# Rrf2 family transcriptional regulator: a design review of one minibinder

One aspartate sits in a largely greasy stretch of helix on this target, an Rrf2 family transcriptional regulator from a Planctomycetaceae bacterium. A binder here has to cover a hydrophobic surface while deciding what to do about that charge. The structures below are models, and whether each edit helps or hurts binding is likewise a computed call that no experiment has checked.

Target sequence: MISQTTEYALRAVVFLANRPDESCTTVVIAEGTQVPTGYLAKVMHSLARAGIVHSQRGPHGGFHLQADPKDLTALDVTEVMEPVQRFGKCPLGIEHHTPGLCPLHRVLDDIGAIMEETLGKTTIADLLKGDGGRIPLCKVAADNDIHQITD

Starting design, an 85-residue minibinder: SSDDEEEEEKLVKLLKELKKTIRKLLDIRKKLRKGDDDDDDDAEKAFEDFVKQYEKIAEELEKFDPELYKFFLKLMKFFFAFLFI

The two are predicted to dock like this:
């Protein structure tokens, strides 16, 4: 899924931000993030084309974070992989649906706007804090009802 | 039809509730990340509310409008990914 690729990108960027003086191979990143290796290669090259990471060739090559974590937002990473979809945000100015035409589309677009705003206010540096910052999802993730979200 | 209009109004109401729960979860996450004192019980309760609301909306929306359902799932998968990071 395209949204899964964005998740993988965020994991990889946070992993590299924790290792500012290292060039990490795809294998090292995959092991550290639990991202499948096949997806990671595409993710890393997209991030490299965007200038977020640097790809160094050769036997000591790999990837390192090029952007400053204090200036790089989660939205910057997301927009490289897959822009947050909003109704009425066609790059060519063509609107498929407008939020003002249908209450259902409007409320879905409002939720998308919340995510876009939150991502834009969250720097990669903010994601480096490890102290008690996770919602304890283990109990609920063991519930079969949530499998569709993680797939 | 009037059946479609009634189902749409039901889905809008459910999605408005989900929107409130999403804002609450994001606010809780932000506070926890900053080291602000917060109650783990509030976080778990909000997450339980989210799961119930998500499951109900997913079931109803898939039947009502499969294309909007795909959009909704994509948005929710991304929201969850962000919560874990």
């Amino acid at each position: 899924m395209i949204s899964q690729t964005t998740e993988y990108a965020l994991r990889a960027v946070v992993f590299l931000a924790n290792r500012p003086d290292e060039s990490c191979t795809t294998v090292v990143i995959a092991e550290g993030t639990q991202v499948p290796t096949g997806y990671l290669a595409k993710v890393m090259h997209s991030l490299a084309r965007a200038g977020i990471v640097h790809s160094q060739r050769g036997p000591h090559g790999g990837f390192h974070l090029q952007a400053d974590p204090k200036d790089l937002t989660a939205l910057d990473v997301t927009e490289v992989m897959e822009p947050v979809q909003r109704f009425g945000k066609c790059p060519l100015g063509i609107e498929h649906h407008t939020p003002g035409l249908c209450p259902l589309h409007r409320v879905l677009d409002d939720i998308g706007a919340i995510m876009e705003e939150t991502l834009g206010k969250t720097t990669i540096a903010d994601l480096l804090k490890g102290d008690g910052g996770r919602i304890p999802l283990c109990k609920v993730a063991a519930d079969n009802d949530i499998h569709q979200i993680t797939d | 039809s009037s059946d479609d209009e009634e189902e749409e109004e039901k889905l809008v109401k459910l999605l408005k509730e989900l929107k409130k729960t999403i804002r609450k979860l994001l606010d809780i996450r932000k506070k926890l990340r900053k080291g602000d004192d917060d109650d783990d019980d509030d976080a778990e309760k909000a997450f339980e509310d989210f799961v119930k609301q998500y499951e109900k909306i997913a079931e109803e929306l898939e039947k009502f409008d499969p294309e909007l359902y795909k959009f909704f799932l994509k948005l929710m998968k991304f929201f969850f990914a962000f919560l874990f990071i």

The aspartate is target Asp110, and binder Lys19 forms a salt bridge with it. Around it, target Val107, Leu108, Ile111, Ile114 and Met115 meet leucines from binder helix 1 and phenylalanines from helix 3. Farther along, the target offers Arg134, Pro136 and Leu137. Each round edits the parent sequence, which is the starting design until an edited version replaces it.

## Round 1: p.Leu32His, p.Lys34Arg, p.Glu44Tyr

Together these edits are predicted to be neutral, and the parent sequence stays. Leu32, near the end of helix 1, only grazes target Gly132, Gly133 and Arg134; His32 rests against Pro136 instead. Lys34 has a marginal contact with Lys129, which Arg34 gives up. In helix 2, Glu44 touches nothing consistently, while Tyr44 reaches Val140. These are small exchanges at the rim, which probably explains the flat result.

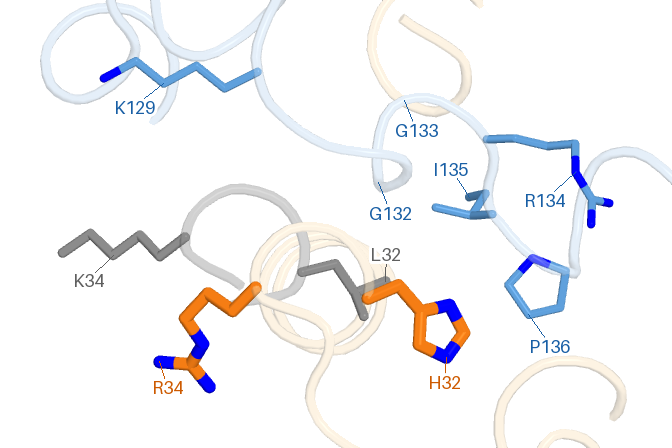
Edits p.Leu32His and p.Lys34Arg near target Lys129, Arg134 and Pro136, with old side chains gray, new ones orange and target residues blue. The close-ups each come from a single predicted structure, whose polar contacts are dashed; the description keeps to bonds found in a majority of the models.

## Round 2: p.Leu11Lys, p.Phe47Tyr, p.Tyr54Arg

This set is also expected to be neutral, so the parent sequence is unchanged. Lys11 keeps the contact Leu11 makes with target Leu104, and Arg54 keeps Tyr54's contact with Ile149. In helix 2, Phe47 lies against Val140 and Ile146; Tyr47 holds Val140, trades Ile146 for Ala141 and adds a hydrogen bond to Asp145. Tyrosine is still aromatic but carries a hydroxyl, which likely lets it serve both the greasy and the polar neighbors.

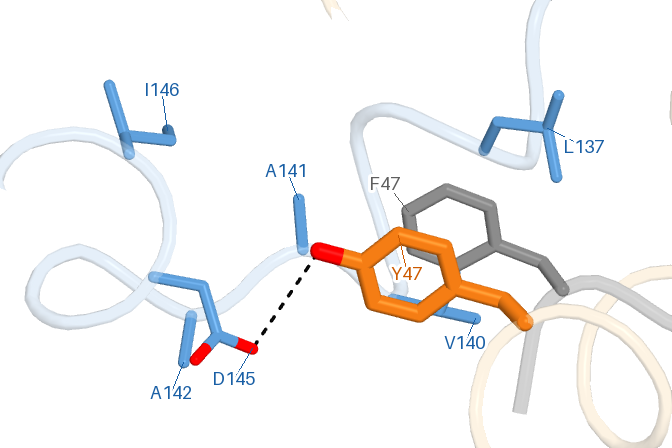
Edit p.Phe47Tyr beside target Val140, Ala141, Asp145 and Ile146.

## Round 3: p.Glu7Met, p.Arg29His, p.Tyr54Glu

No real change in binding is predicted, and the parent sequence stands. Position 7, at the start of helix 1, has no lasting partner as either residue. Arg29 has a faint contact with target Leu127, whereas His29 settles on Pro136, joined there by Arg33. Glu54 loses Tyr54's contact with Ile149. The gain at Pro136 may offset that loss, though the edits are not separated.

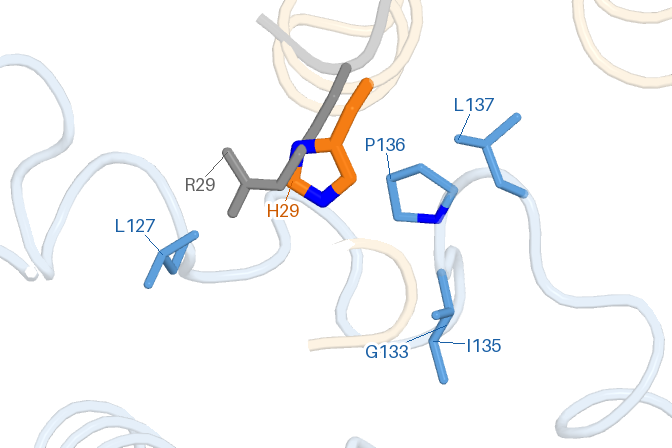
Edit p.Arg29His near target Leu127, Pro136 and Leu137.

## Round 4: p.Leu15Gln, p.Phe79Leu, p.Phe80Met

The edited design is expected to be a weaker binder, and the parent sequence is kept. Leu15, in the middle of helix 1, sits on target Val107 and Leu108, and Gln15 touches the same pair. Leu79 stays on Met115, and Met80 stays on Ile146 and Ile149. With those contacts preserved, the contact lists explain little. One inference is that polar glutamine suits this greasy patch less well than leucine, but the helix 3 edits could equally be responsible.

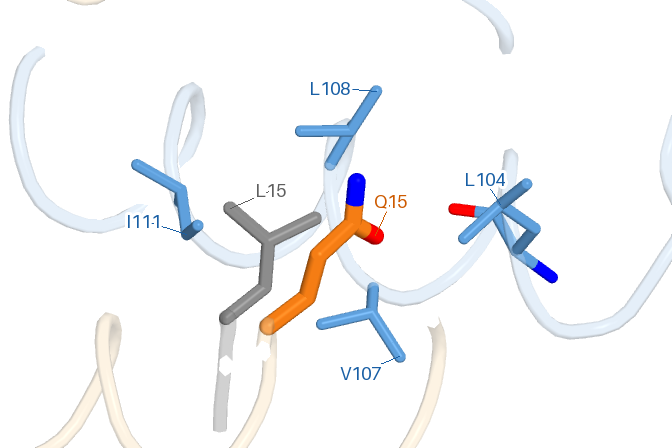
Edit p.Leu15Gln over target Val107, Leu108 and Ile111.

## Round 5: p.Arg23Leu, p.Glu44Val, p.Glu55Gln

These edits are predicted to be neutral; the parent sequence carries on. Arg23, in helix 1, lies along target Ile114, and Leu23 does the same without the charge. Val44 gains a contact with Val140 that Glu44 lacks. At position 55 in helix 2, a weak touch on Asp145 becomes a weak touch on Ile149. Ile114 seems to need only a nonpolar surface against it, which either residue's carbon chain can supply.

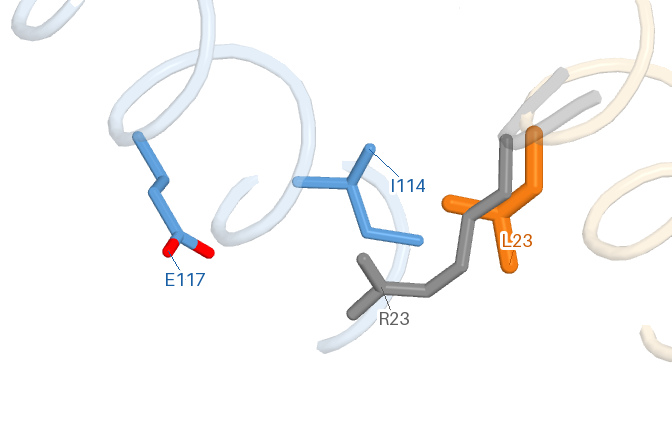
Edit p.Arg23Leu beside target Ile114 and Glu117.

## Round 6: p.Leu15Tyr, p.Arg23Lys, p.Lys77Glu

This combination is expected to be a weaker binder and is not carried forward. Tyr15 retains Leu15's contacts with target Val107 and Leu108 and adds Leu104. Lys23 remains on Ile114. In helix 3, Lys77 has only slight contact with Ile149 and Asp151, while Glu77 moves to Ser3. The extra contacts do not account for the loss, and nothing here shows which edit causes it.

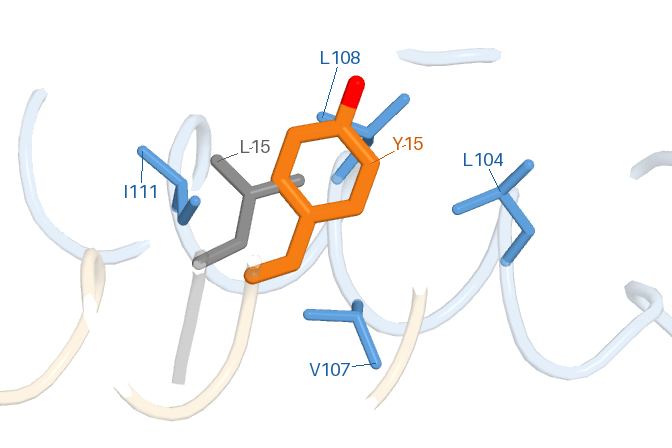
Edit p.Leu15Tyr against target Leu104, Val107 and Leu108.

## Round 7: p.Lys74Gln, p.Lys77Arg, p.Ile85Met

Together the three edits are predicted to be beneficial, and all are carried into a new parent sequence. Lys74, in helix 3, has a slight contact with target Ile2; Gln74 rests on Met1. Arg77 makes a hydrogen bond to the backbone of Asp151, where Lys77 has only a loose touch. At the C-terminal end, Ile85 leaves Leu127 and Met85 takes up Glu7 and Leu10. Methionine's long, flexible, greasy side chain plausibly suits Leu10, but the credit belongs to the set.

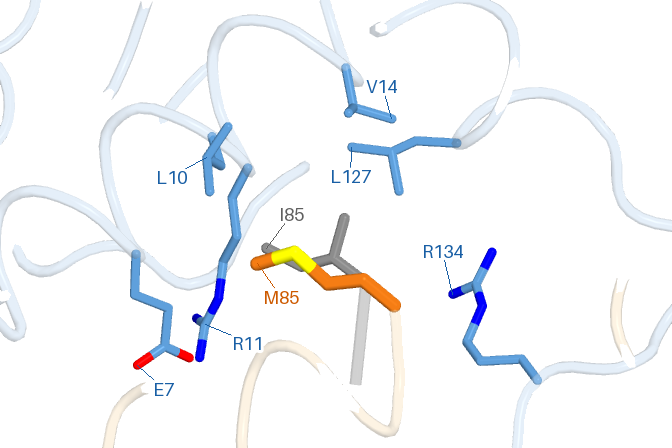
Edit p.Ile85Met with target Glu7, Leu10, Arg11 and Leu127.

## Round 8: p.Glu8His

This single edit is predicted to be neutral, leaving the parent sequence as it was. Glu8, early in helix 1, lies against target Pro103 and Leu104, and His8 meets the same two residues. Since the neighbors are a proline and a leucine, the loss of a negative charge probably matters little.

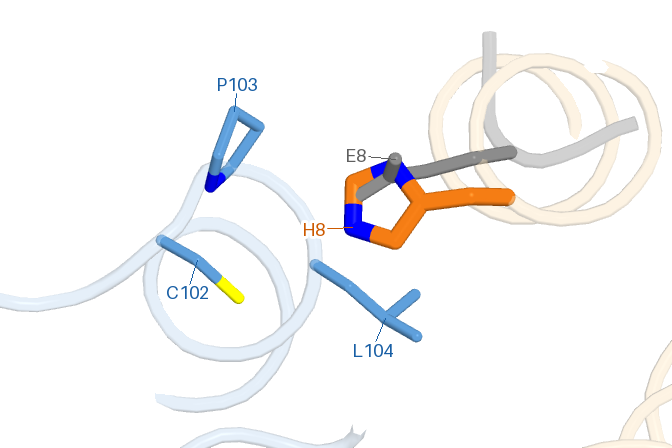
Edit p.Glu8His beside target Cys102, Pro103 and Leu104.

## Round 9: p.Glu8Tyr, p.Lys19Met, p.Leu26Ser

The triple edit is expected to be a far weaker binder, and the parent sequence is retained. Tyr8 keeps target Leu104 but leaves Pro103. Met19 stays near Asp110, Ile111 and Ile114 without the salt bridge to Asp110. In helix 1, Leu26 sits on Thr118, while Ser26 manages only light contact there. Elsewhere, Leu11 comes off Leu104, Phe72 off Leu108 and Phe78 off Met115. Small, polar serine likely covers less greasy surface than leucine, but the size of the drop cannot be assigned to one edit.

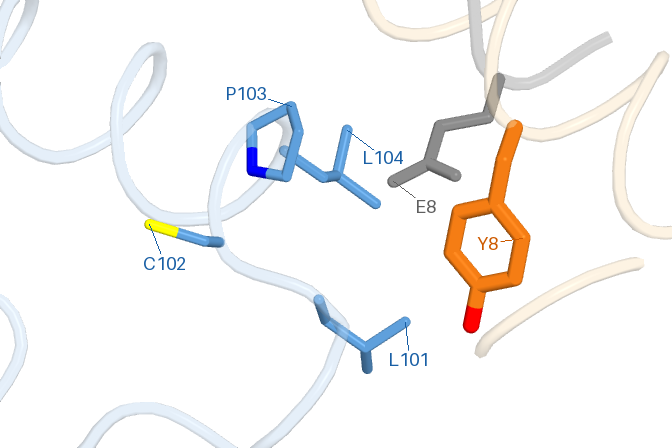
Edit p.Glu8Tyr near target Leu101, Pro103 and Leu104.

## Round 10: p.Arg33Ala, p.Phe80Leu, p.Phe84Asn

The prediction is neutral, and the parent sequence remains. Arg33, at the end of helix 1, makes hydrogen bonds to the backbone of target Asp126 and Leu127; Ala33 loses them and merely brushes Asp131 to Gly133. Leu80 keeps Phe80's contact with Ile149. Phe84, late in helix 3, sits on Leu137, where Asn84 has only a light touch. The contacts do not explain why these losses cost so little.

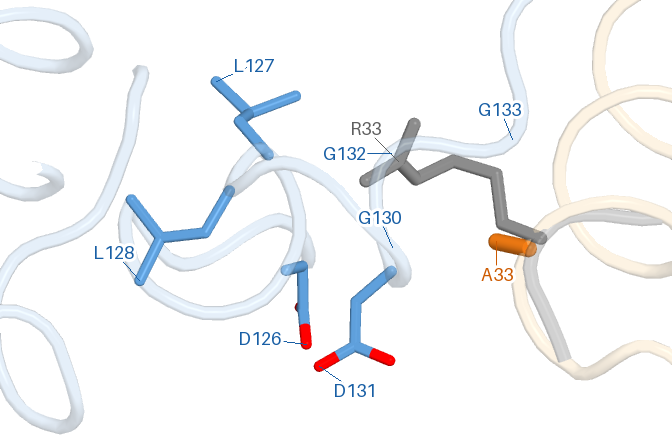
Edit p.Arg33Ala near target Asp126, Leu127 and Gly133.

## Round 11: p.Glu8Trp, p.Arg23Lys, p.Phe82Thr

This set is expected to be a far weaker binder, so the parent sequence is kept. Trp8 holds target Pro103 and Leu104 and adds Cys102. Lys23 stays on Ile114. In helix 3, Phe82 spans Met115, Thr118, Leu119 and Thr122, but Thr82 keeps only Thr118 and Leu119. Leu11 also leaves Leu104, and Phe72 leaves Leu108. Threonine is too small to replace phenylalanine's greasy bulk, a likely contributor, though the edits are not tested apart.

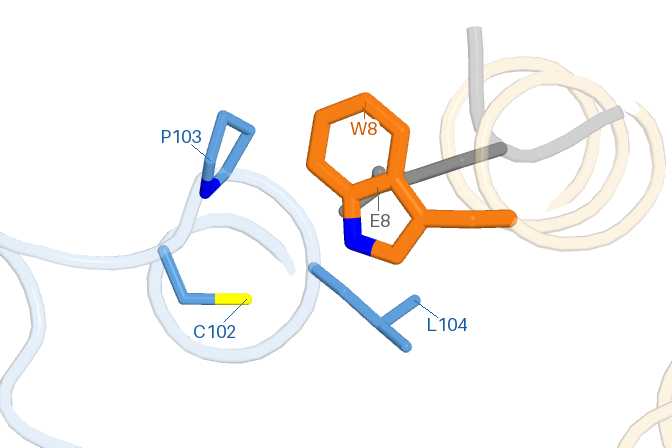
Edit p.Glu8Trp against target Cys102, Pro103 and Leu104.

## Round 12: p.Phe78Ile

This lone edit is predicted to be beneficial and gives a new parent sequence. Phe78, in helix 3, touches target Ile2, Glu7, Leu10, Met115 and Leu119; Ile78 touches mainly Thr78. The binder also shifts on the target. Arg29 and Arg33 now reach Pro136, and Asp40 forms a salt bridge with Arg134, while Phe82 leaves Met115. The smaller isoleucine may allow this resettling, with the gain coming from the rearrangement more than from position 78 itself.

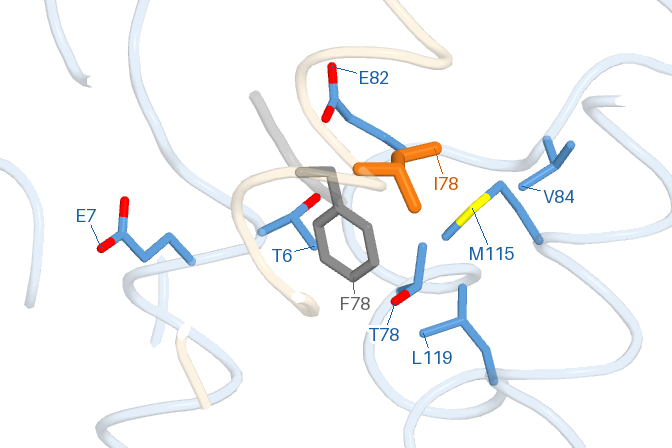
Edit p.Phe78Ile among target Glu7, Thr78, Met115 and Leu119.

## Round 13: p.Lys19Ile

The edit is predicted to be neutral, and the parent sequence holds. Ile19 gives up Lys19's salt bridge with target Asp110 but stays on Ile111 and Ile114, and Phe80 picks up Ile146. Greasy contact with the two isoleucines probably compensates for the missing charge pair.

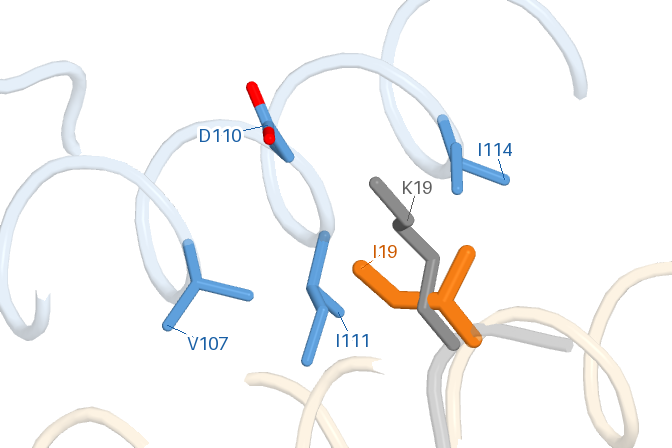
Edit p.Lys19Ile beside target Asp110, Ile111 and Ile114.

## Round 14: p.Ile22Arg, p.Ile28Leu, p.Arg77Asn

Together these edits are expected to make a weaker binder, and the parent sequence stays. In helix 1, Arg22 gains a hydrogen bond to the backbone of target Ile111 and contact with Ile114, but Lys19 and Arg23 leave Ile114 and Leu26 leaves Thr118. Leu28 loses a faint touch on Leu137. Arg77 has a salt bridge with Glu82; Asn77 hydrogen-bonds to Glu82 and the backbone of Ser3. Uncharged asparagine cannot replace the charge pair, which may be part of the cost.

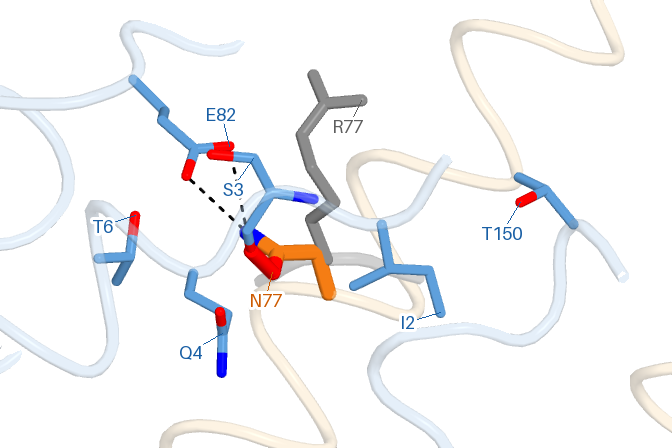
Edit p.Arg77Asn near target Ile2, Ser3 and Glu82.

## Round 15: p.Arg29His, p.Phe71Gly, p.Leu75Asn

The set is predicted to be beneficial, and all three edits enter the parent sequence. His29 stays on target Pro136, as Arg29 does. In helix 3, Phe71 covers Gln85, Phe87 and Leu108, and Gly71 gives up nearly all of that. Leu75 sits on Ile111 and Gly112; Asn75 instead makes a hydrogen bond to the backbone of Gln85 and touches Met115. Ile78 gains Glu82 and Val84, while Arg33 loses Asp126 and Leu127. Asparagine's polar side chain plausibly suits the exposed backbone at Gln85, but no single edit earns the credit.

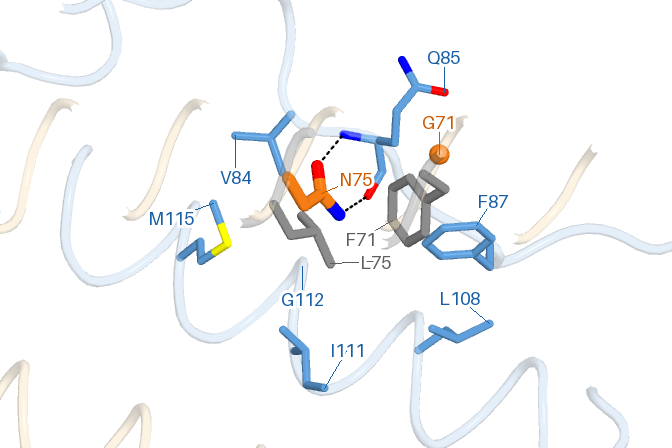
Edits p.Phe71Gly and p.Leu75Asn near target Gln85, Phe87, Leu108 and Met115.

## Round 16: p.Arg33Ile

This edit is predicted to be neutral, so the parent sequence is unchanged. Ile33 moves from target Pro136 to Leu127. Salt bridges from Asp37 and Asp40 to Arg134 disappear, but so does the crowding of Glu44 against like-charged Asp143, and Phe47, Tyr54 and Phe80 gain greasy contacts. These gains and losses probably balance.

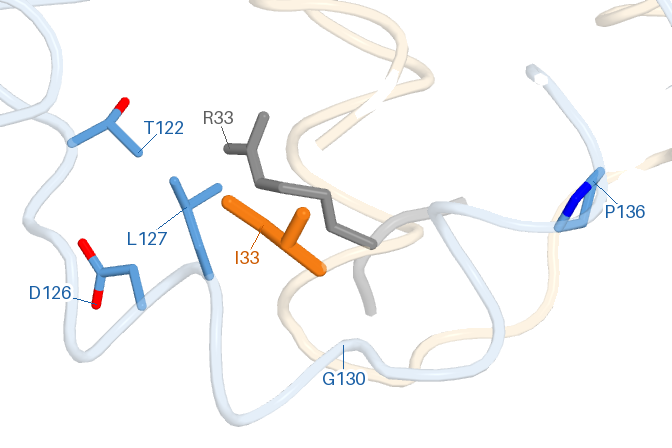
Edit p.Arg33Ile near target Asp126, Leu127 and Pro136.

## The final design

The parent sequence left standing is the one from round 15. It combines the edits at positions 29, 71, 74, 75, 77, 78 and 85, and is predicted to be a far stronger binder than the starting design.

Final design: SSDDEEEEEKLVKLLKELKKTIRKLLDIHKKLRKGDDDDDDDAEKAFEDFVKQYEKIAEELEKFDPELYKGFLQNMRIFFAFLFM

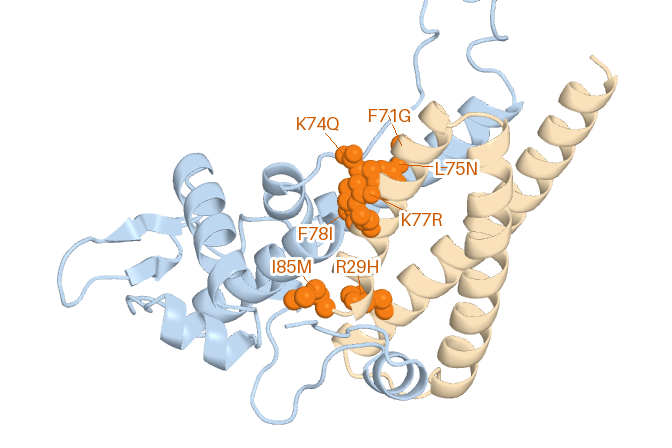
The whole final complex, with the target pale blue, the binder pale orange and the side chains that differ from the starting design shown as orange spheres.

## What this target wants from a binder

The predictions favor a greasy core. Leu15 belongs over target Val107 and Leu108: both the glutamine and tyrosine versions fall in weaker sets, though never alone. Leu26 on Thr118 and Phe82 across Ala74, Thr118, Leu119 and Thr122 also look worth keeping, since serine and threonine there appear in the two sharpest losses. Position 8 shares those losses as tyrosine and tryptophan, so large aromatics are a risk there, while histidine alone is neutral.

Position 78 gives the clearest lesson, because isoleucine is tested alone and is predicted to improve on phenylalanine. Nearby, the predictions favor side chains that can answer the target's polar edge: Arg77 for Glu82, Gln74 for the backbone of Pro83 and Asn75 for the backbone of Gln85. Glutamate and asparagine at 77 both sit in weaker sets, so a positive charge is the safer choice, with the caveat that other edits came along.

Asp110 turns out to be less demanding than it looks. Lysine pairs with it, yet isoleucine at position 19 is predicted to do as well. Position 33 is similarly tolerant, and histidine at 29 suits Pro136. What the predictions advise against is trimming the greasy contacts around Thr118 and Leu119, or judging an edit by its number of contacts alone.